A tryptophan on a short helix marks this binding site on an Mss4-like protein from Debaryomycetaceae. Beside it runs a loop that offers acidic, aliphatic and basic side chains along with free backbone groups.

The target sequence is: MTIASIDNIDLSSQFIDNHKSIVLRCPFQNCRTRIIPYSNKLQFVEIKNAPNCVEISRYSSESDSTPATPQLPANSKEFYQVNDVWDFDNIGVSRPSKELLQREPIVAANDEHIEIERLLICSECEKGPLGFAGILKGAEKEHTNLQYFLGRDSVLYDY

The starting design, a minibinder of 80 residues, is: MDREDVKKFLEKFRRYYPGWKKLSEEELKELFREVIRENRPLLMAFLDDVETDEEFEKFVEEMVDAMMEELKEQLKEENQ

The predicted pose of the binder on its target:
Amino acid sequence: MTIASIDNIDLSSQFIDNHKSIVLRCPFQNCRTRIIPYSNKLQFVEIKNAPNCVEISRYSSESDSTPATPQLPANSKEFYQVNDVWDFDNIGVSRPSKELLQREPIVAANDEHIEIERLLICSECEKGPLGFAGILKGAEKEHTNLQYFLGRDSVLYDY
Amino acid sequence: MDREDVKKFLEKFRRYYPGWKKLSEEELKELFREVIRENRPLLMAFLDDVETDEEFEKFVEEMVDAMMEELKEQLKEENQ
Repeated sequence: MTIASIDNIDLSSQFIDNHKSIVLRCPFQNCRTRIIPYSNKLQFVEIKNAPNCVEISRYSSESDSTPATPQLPANSKEFYQVNDVWDFDNIGVSRPSKELLQREPIVAANDEHIEIERLLICSECEKGPLGFAGILKGAEKEHTNLQYFLGRDSVLYDY
Repeated sequence: MDREDVKKFLEKFRRYYPGWKKLSEEELKELFREVIRENRPLLMAFLDDVETDEEFEKFVEEMVDAMMEELKEQLKEENQ
């Protein structure tokens, strides 16, 4: 029964050293549905100019306080890249929007430019954004080319 | 959605509903409908041209048929 924000868990120690099964969960009160199990498939990436996603880490402390209501940060930077939507236990994907499509591409690993078109939300409570999805600049605009980026600070860690 | 996506959805279903083998064919189809509807938010990644509930329900029936066909093929392979 341990559920924590990213600032209150040592992922490497718990996942590798203690062999914990870690589940990423919806950050919203009265939801907490499973989003995706933590695994080596979740590759950490830093993204410049990403859309802001809800975040809970800045309101967490070392105290046993109740997790704060998720709020939008000024600048979301840290994500897990997920290349197969079927790896999610639960996730919602928005329709493409003109606002997102007009953004400058973000720069992901290896200077890859990703054209953002969709936001990720919790499929159960429909709140978010928890992340975003986009397609590599120059690639065909097909669903199979979508790459998904889940906010590292946008989920709770159940271990 | 292509055949691989149907396989992946069916694989997810089999993990979460282990009692499915006890269902009649009609009961299983109804469960597939319910699960597909529950996953509509995820399925929107594939369904840009589906705008109305009626269009989505048509997709649901098509997807149920695809899932039943794939399940039957998987069962044949398991029984060899």

All structures and binding outcomes described here are computed predictions, not measurements.

The tryptophan is target W86, and binder M1, D5, K8, F9, L42 and F46 gather around it. The binder's first helix also meets target D84 and D89, while its second helix and the following loop reach target V93, R95 and R118. Each candidate is made from and compared with the reference, the best design so far, which at first is the starting design.

K12V/E51K is evaluated for its effect on binding, and the prediction is strongly unfavorable. In the reference, binder K12 lies against target D89 and hydrogen-bonds to its backbone, while E51 only grazes target R95. The candidate cannot be placed reliably. Valine has no side-chain donor, and K51 would bring positive charge near an arginine, so either change could be responsible.

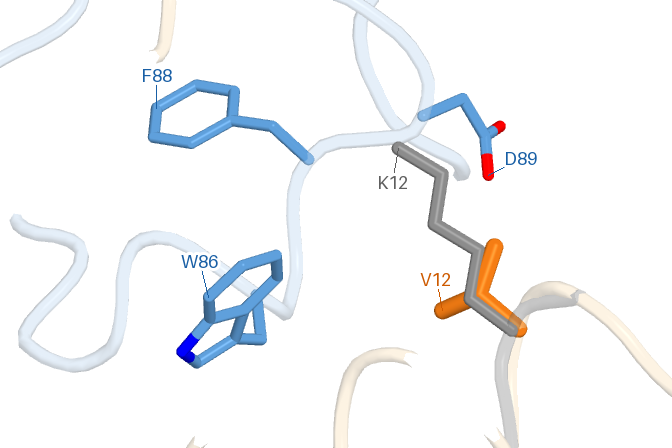
K12V is overlaid on the reference pose, with the old side chain gray, the new one orange and target W86, F88 and D89 blue. Here and below, any dashes link polar atoms that lie close in one sampled model; some don't hold up in repeat predictions, and the text doesn't count them.

What L43M/M44Q produces is tighter predicted binding, and the candidate becomes the reference. In the second helix, Q44 keeps methionine's contact with target R95 and its backbone hydrogen bond to R118, and adds packing against V93. Binder L43 only brushed W86, and M43 has no steady partner. Elsewhere binder K12 gains W86 and the L47 backbone gains R118, although L42 lets go of V85 and I91. The gains presumably outweigh the losses.

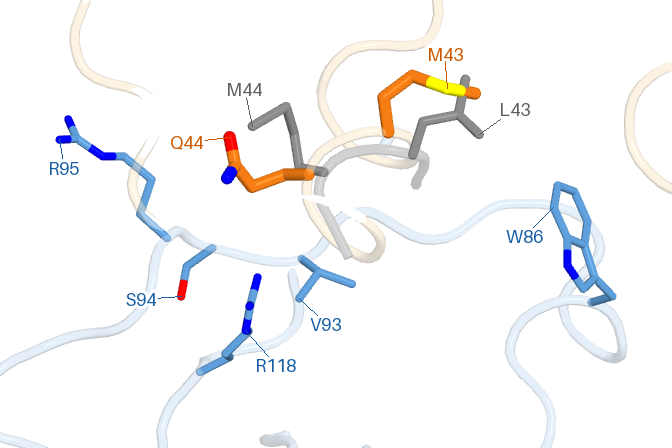
L43M/M44Q is shown with target W86, V93, R95 and R118.

For the modelled complex, D2N/M63L is affinity-enhancing, and both changes are carried forward. Neither original residue has a steady target contact. N2 just reaches target T144, and L63, in the third helix, remains without a partner. A salt bridge appears between binder E51 and target R95, but the contacts of the changed residues do not explain the gain.

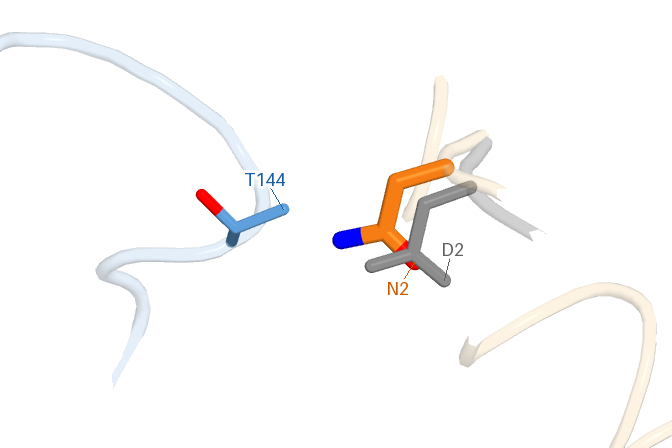
D2N is shown beside target T144.

The computed call on Q44W/L47D is strongly unfavorable. W44 retains most of glutamine's contacts but not target S94, and the backbone hydrogen bond of loop position 47 moves from target R118 to R95. That arginine loses its salt bridges to binder D49 and E51 and ends up near binder R40. The added acid thus accompanies what looks like poorer charge pairing.

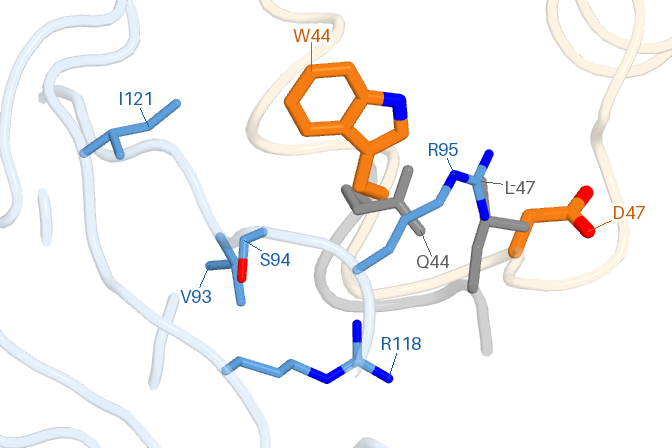
Q44W/L47D is shown with target V93, S94, R95 and R118.

N2Q/A45T produces weaker predicted binding. Q2 rests more fully on target T144 than asparagine does, but T45 trades alanine's packing on target V93 for glancing contacts with V93 and nearby residues. The links from binder F46 to V85, L47 to R118 and D49 to R95 also disappear. A branched side chain may prevent the second helix from seating closely.

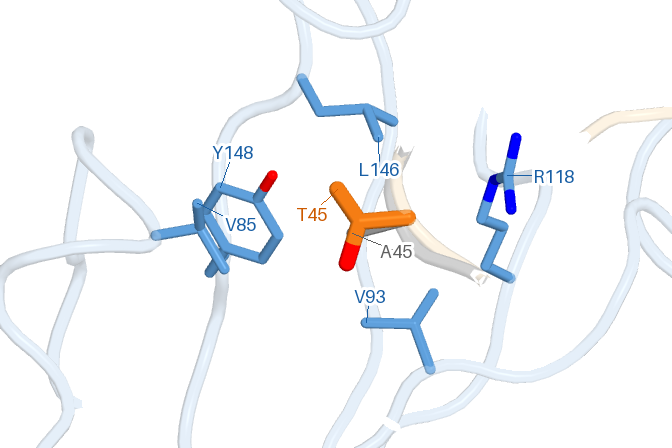
A45T is shown among target V85, V93, R118, L146 and Y148.

L42F/A45S is predicted to be affinity-neutral, and the reference stands. F42 keeps leucine's contact with target W86 and adds I91, while S45 sits on V93 as alanine does. New contacts from binder D48 to target H143 and from V50 to R95 bring no evident benefit. The pair seems tolerated because position 42 stays hydrophobic and position 45 stays small.

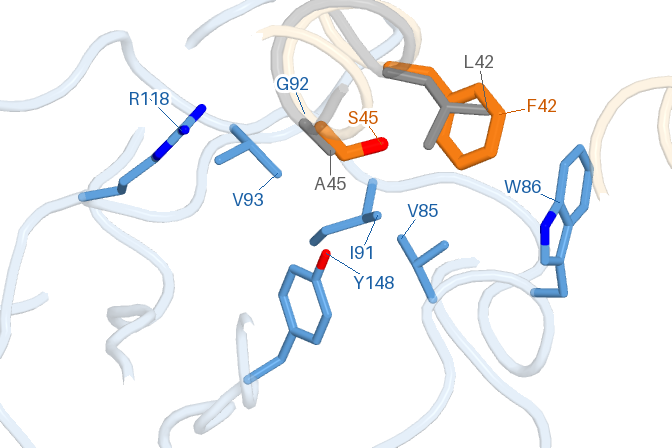
L42F/A45S is shown with target W86, I91 and V93.

When N2H/K8V is evaluated, the predicted effect on binding is strongly unfavorable. Binder N2 is marginal to the interface, whereas K8 forms a salt bridge with target D84 and lies along W86. No dependable arrangement emerges for the candidate. Lysine offers both a hydrocarbon stem and a charged tip, and short, neutral valine probably cannot replace that combination.

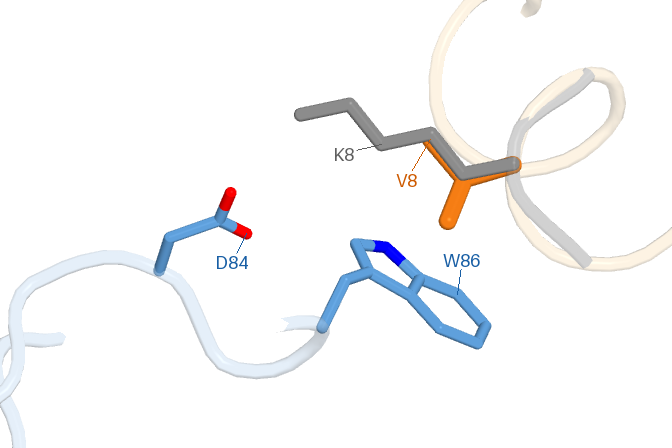
K8V is overlaid on the reference pose beside target D84 and W86.

What D5L/A45M produces is much weaker predicted binding. L5 still touches target W86 but cannot form aspartate's hydrogen bond to it. M45 stays on target V93 and adds a backbone hydrogen bond to H143, yet binder M1 leaves W86, K8 loses its salt bridge to D84 and Q44 leaves V93. The missing polar anchor and the added bulk are both plausible causes.

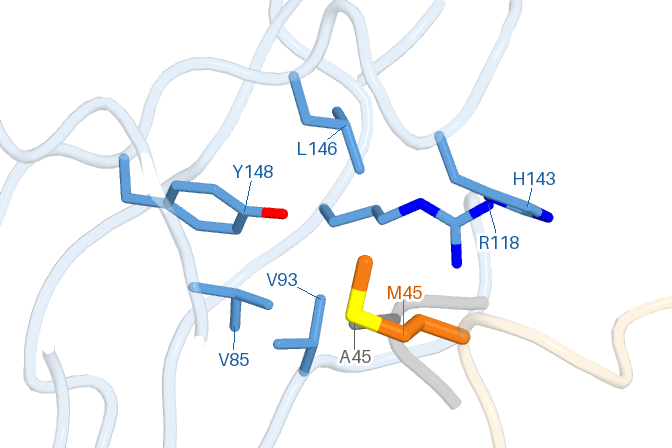
A45M is shown among target V85, V93, R118 and H143.

In the modelled complex, F9S/F46L is sharply affinity-reducing. Both phenylalanines meet target W86 in the reference, one from each of the first two helices, and F46 also contacts V85 and H143. The candidate's position is uncertain, but shrinking both side chains probably strips away much of the tryptophan's nonpolar cover.

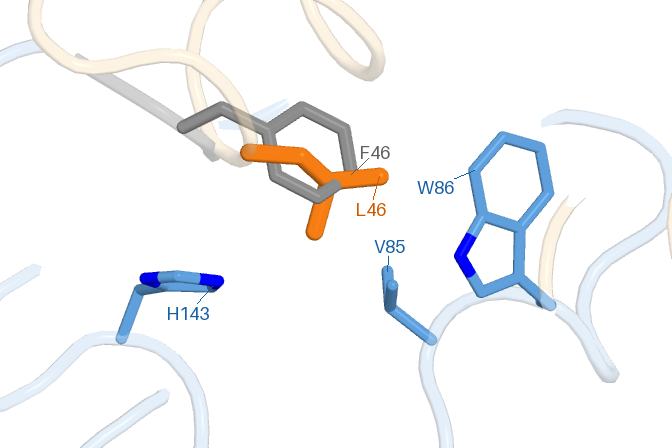
F46L is shown with target V85, W86 and H143.

For K7R/F46M the computed call is favorable, making this the new reference. Position 7 has no steady target contact with either side chain. M46 preserves the packing on target W86 and H143, though not V85. Binder D5 gains a hydrogen bond to H143, and K8 and K12 settle against D84 and D89, while some second-helix contacts loosen, including that of A45 with V93. Flexible methionine may let the first helix fit better, although its effect is not separated from that of R7.

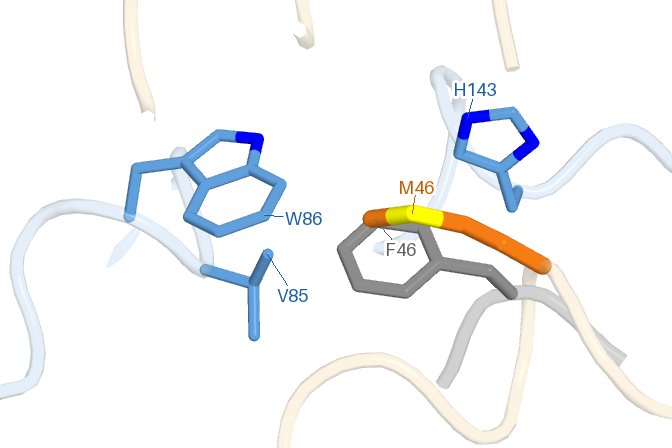
F46M is shown with target V85, W86 and H143.

F9Y/L47Y yields much weaker predicted binding. In the reference, F9 rests on target W86 and L47 only skims R95, and the candidate has no trustworthy placement to compare. A hydroxyl at position 9 might be buried without a partner, or a ring at position 47 might disturb the binder's loop.

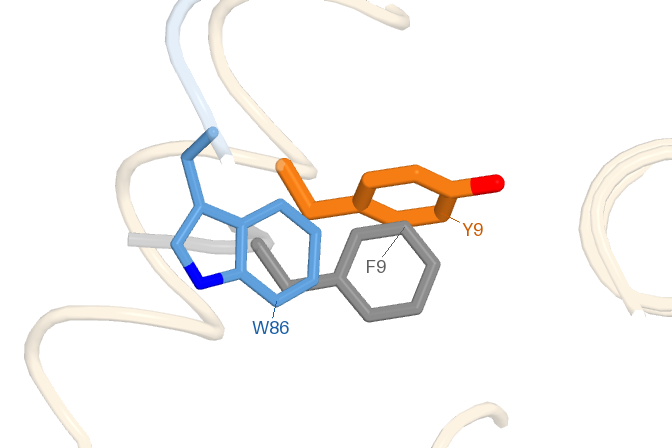
F9Y is shown beside target W86.

A45I/D48L is computed to be strongly affinity-reducing. I45 packs against target V85, V93 and Y148, where alanine made only light contacts, and L48 lies against R118, E142 and H143. However, the salt bridge from binder D48 to R118 is gone, the binder shifts, and its M1 and K8 disengage from W86 and D84 respectively. Extra local packing appears to come at the expense of the overall fit.

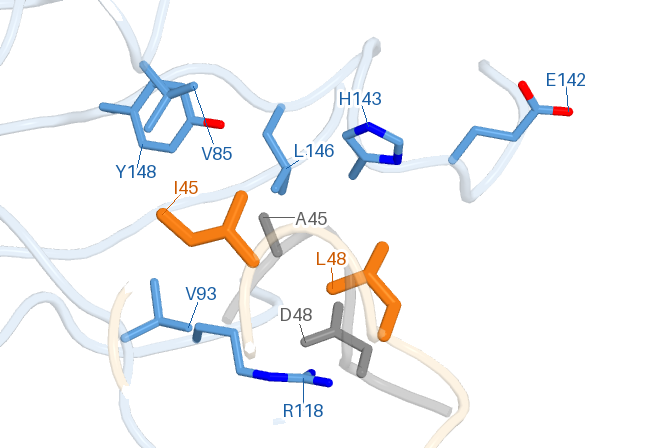
A45I/D48L is shown with target V85, V93, R118 and H143, the old binder overlaid on the new pose.

Y16Q/E38K is evaluated next, and the prediction is favorable, so it becomes the reference. Binder Y16 hydrogen-bonds to target D89, which Q16 merely brushes. In the second helix, E38 has no steady partner and K38 just reaches target N90. These contacts do not account for the improvement, though a more positive surface near the acidic D89 might help.

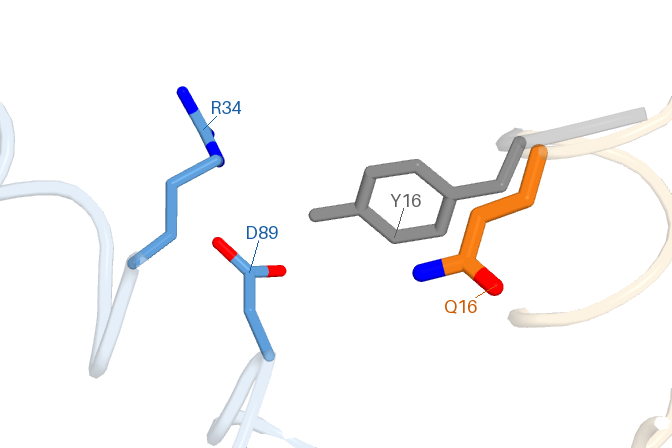
Y16Q is shown with target R34 and D89.

What D5L/Q44L produces is far weaker modelled binding. In the reference, D5 hydrogen-bonds to target W86 and H143, and Q44 lies across V93 and R95. The candidate finds no convincing pose. Both candidates containing D5L fare badly, which suggests that those hydrogen bonds matter, although each carries a second change.

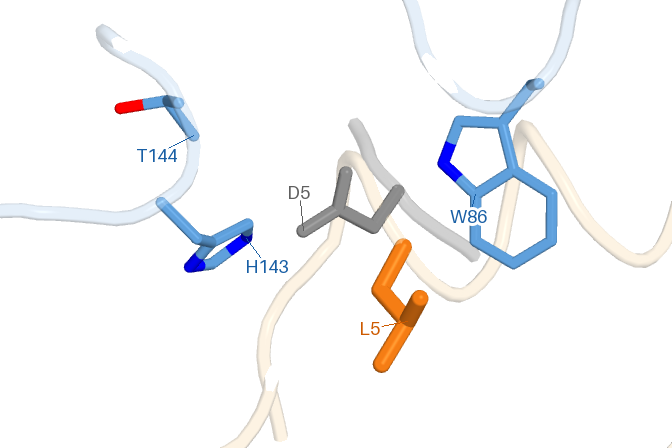
D5L is overlaid on the reference pose near target W86, H143 and T144.

For the complex, A45D/D48F is expected to be severely affinity-reducing. Binder A45 sits close to target R118, H143 and L146, and D48 pairs with R118 while its backbone bonds to R95. The new contacts cannot be assigned with confidence. Phenylalanine removes the charge at position 48, and a carboxylate in the confined space at position 45 apparently cannot stand in for it.

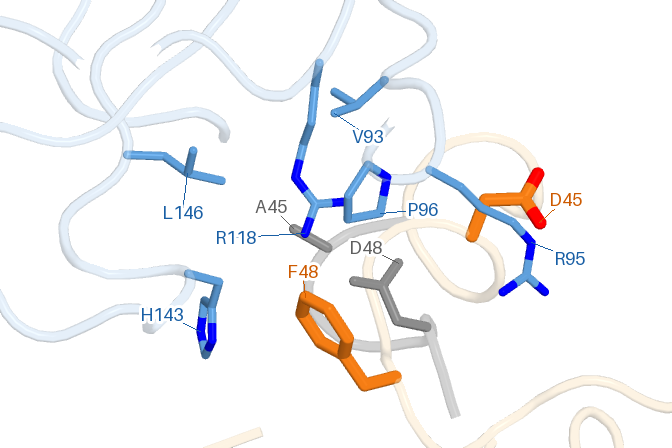
A45D/D48F is overlaid on the reference pose with target V93, R95, R118 and H143.

The computed call on M1E/L42K is strongly unfavorable. E1 gives up methionine's contact with target W86. K42 keeps the contacts that leucine makes in this reference with V85, W86 and I91, and adds hydrogen bonds to the backbone of F88 and D89, while binder K12 loses its own bond to D89. The lysines may compete, and the new bonds may not repay the cost of burying a charge.

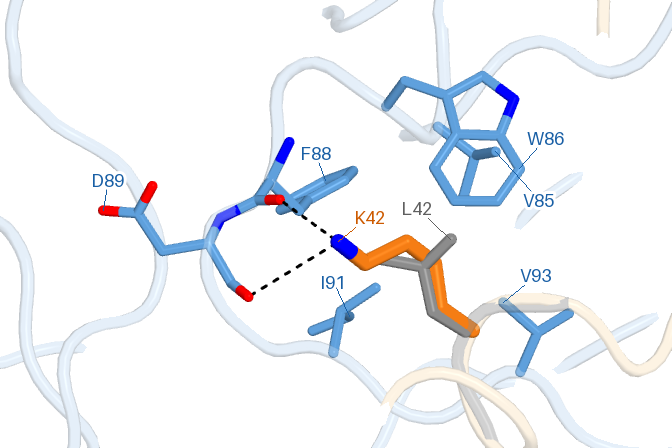
L42K is shown among target V85, W86, F88, D89 and I91.

D5S/D48F gives much weaker predicted binding. It removes both the carboxylate that bonds to target W86 and H143 and the one that pairs with R118, and no reliable complex results. Serine is polar but may be too short, or too weak an acceptor, to replace aspartate. D48F could also account for the loss.

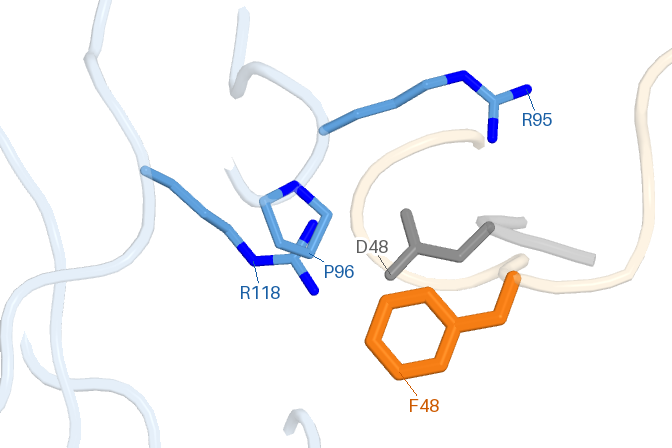
D48F is overlaid on the reference pose beside target R95, P96 and R118.

Q44E/M46H is predicted to be strongly affinity-reducing. In the reference, Q44 contacts target V93 and R95, and M46 contacts W86 and H143. The candidate's geometry is unresolved. Glutamate might seem suited to a neighboring arginine, but a charge beside valine, or a polar ring against the tryptophan, may cost more than it returns.

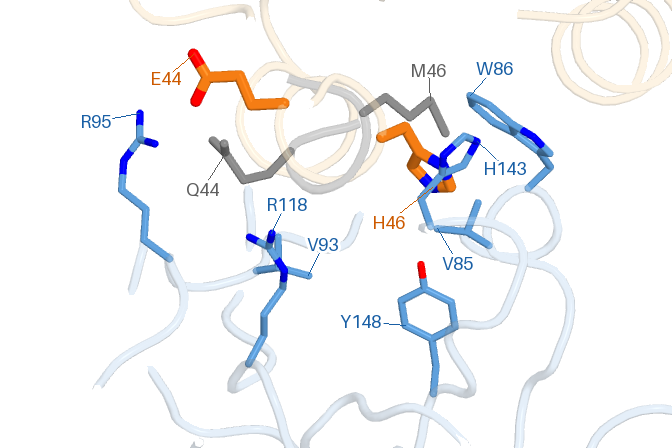
Q44E/M46H is shown with target W86, V93, R95 and H143.

The best design overall is the reference carrying D2N/K7R/Y16Q/E38K/L43M/M44Q/F46M/M63L. It is predicted to bind far better than the starting design, and its interface is modelled with confidence.

Its sequence is: MNREDVRKFLEKFRRQYPGWKKLSEEELKELFREVIRKNRPLMQAMLDDVETDEEFEKFVEELVDAMMEELKEQLKEENQ

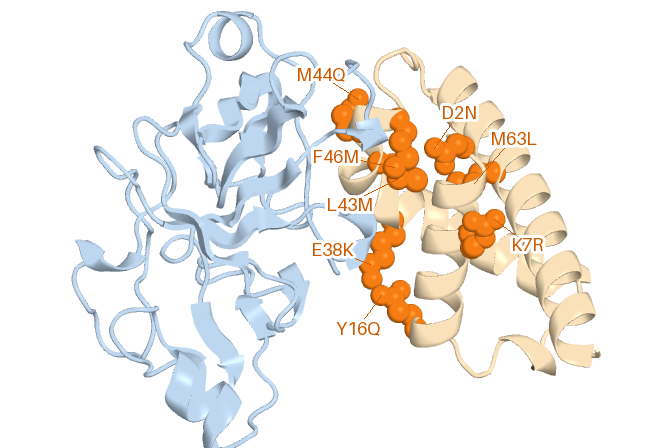
The final complex is shown with the target pale blue, the binder pale orange and the side chains that differ from the start as orange spheres.

The predictions favor a binder that encloses target W86 in nonpolar side chains, here M1, F9, L42, M43 and M46, and secures the edges with polar ones. Binder D5 supplies hydrogen bonds to target W86 and H143, K8 a salt bridge to D84, and K12 hydrogen bonds to the backbone of F88 and D89. Further along, binder P41 and L42 pair backbone to backbone with target V93 and I91, neutral Q44 lies over V93 and R95, and D48 provides an acid for R118 while its backbone and that of V50 hold R95.

Because the changes come in pairs, the preference at any single position is an inference. Position 45 appears to need a small side chain such as alanine or serine, position 42 accepts leucine or phenylalanine, and position 46 suits methionine or phenylalanine. The predictions argue against bulk at position 45, against polar or charged replacements for the nonpolar residues around the tryptophan, and against removing the aspartates at 5 and 48 or the lysines at 8 and 12. They favor keeping the tryptophan and the two arginines of the target engaged together over adding contacts at any one spot.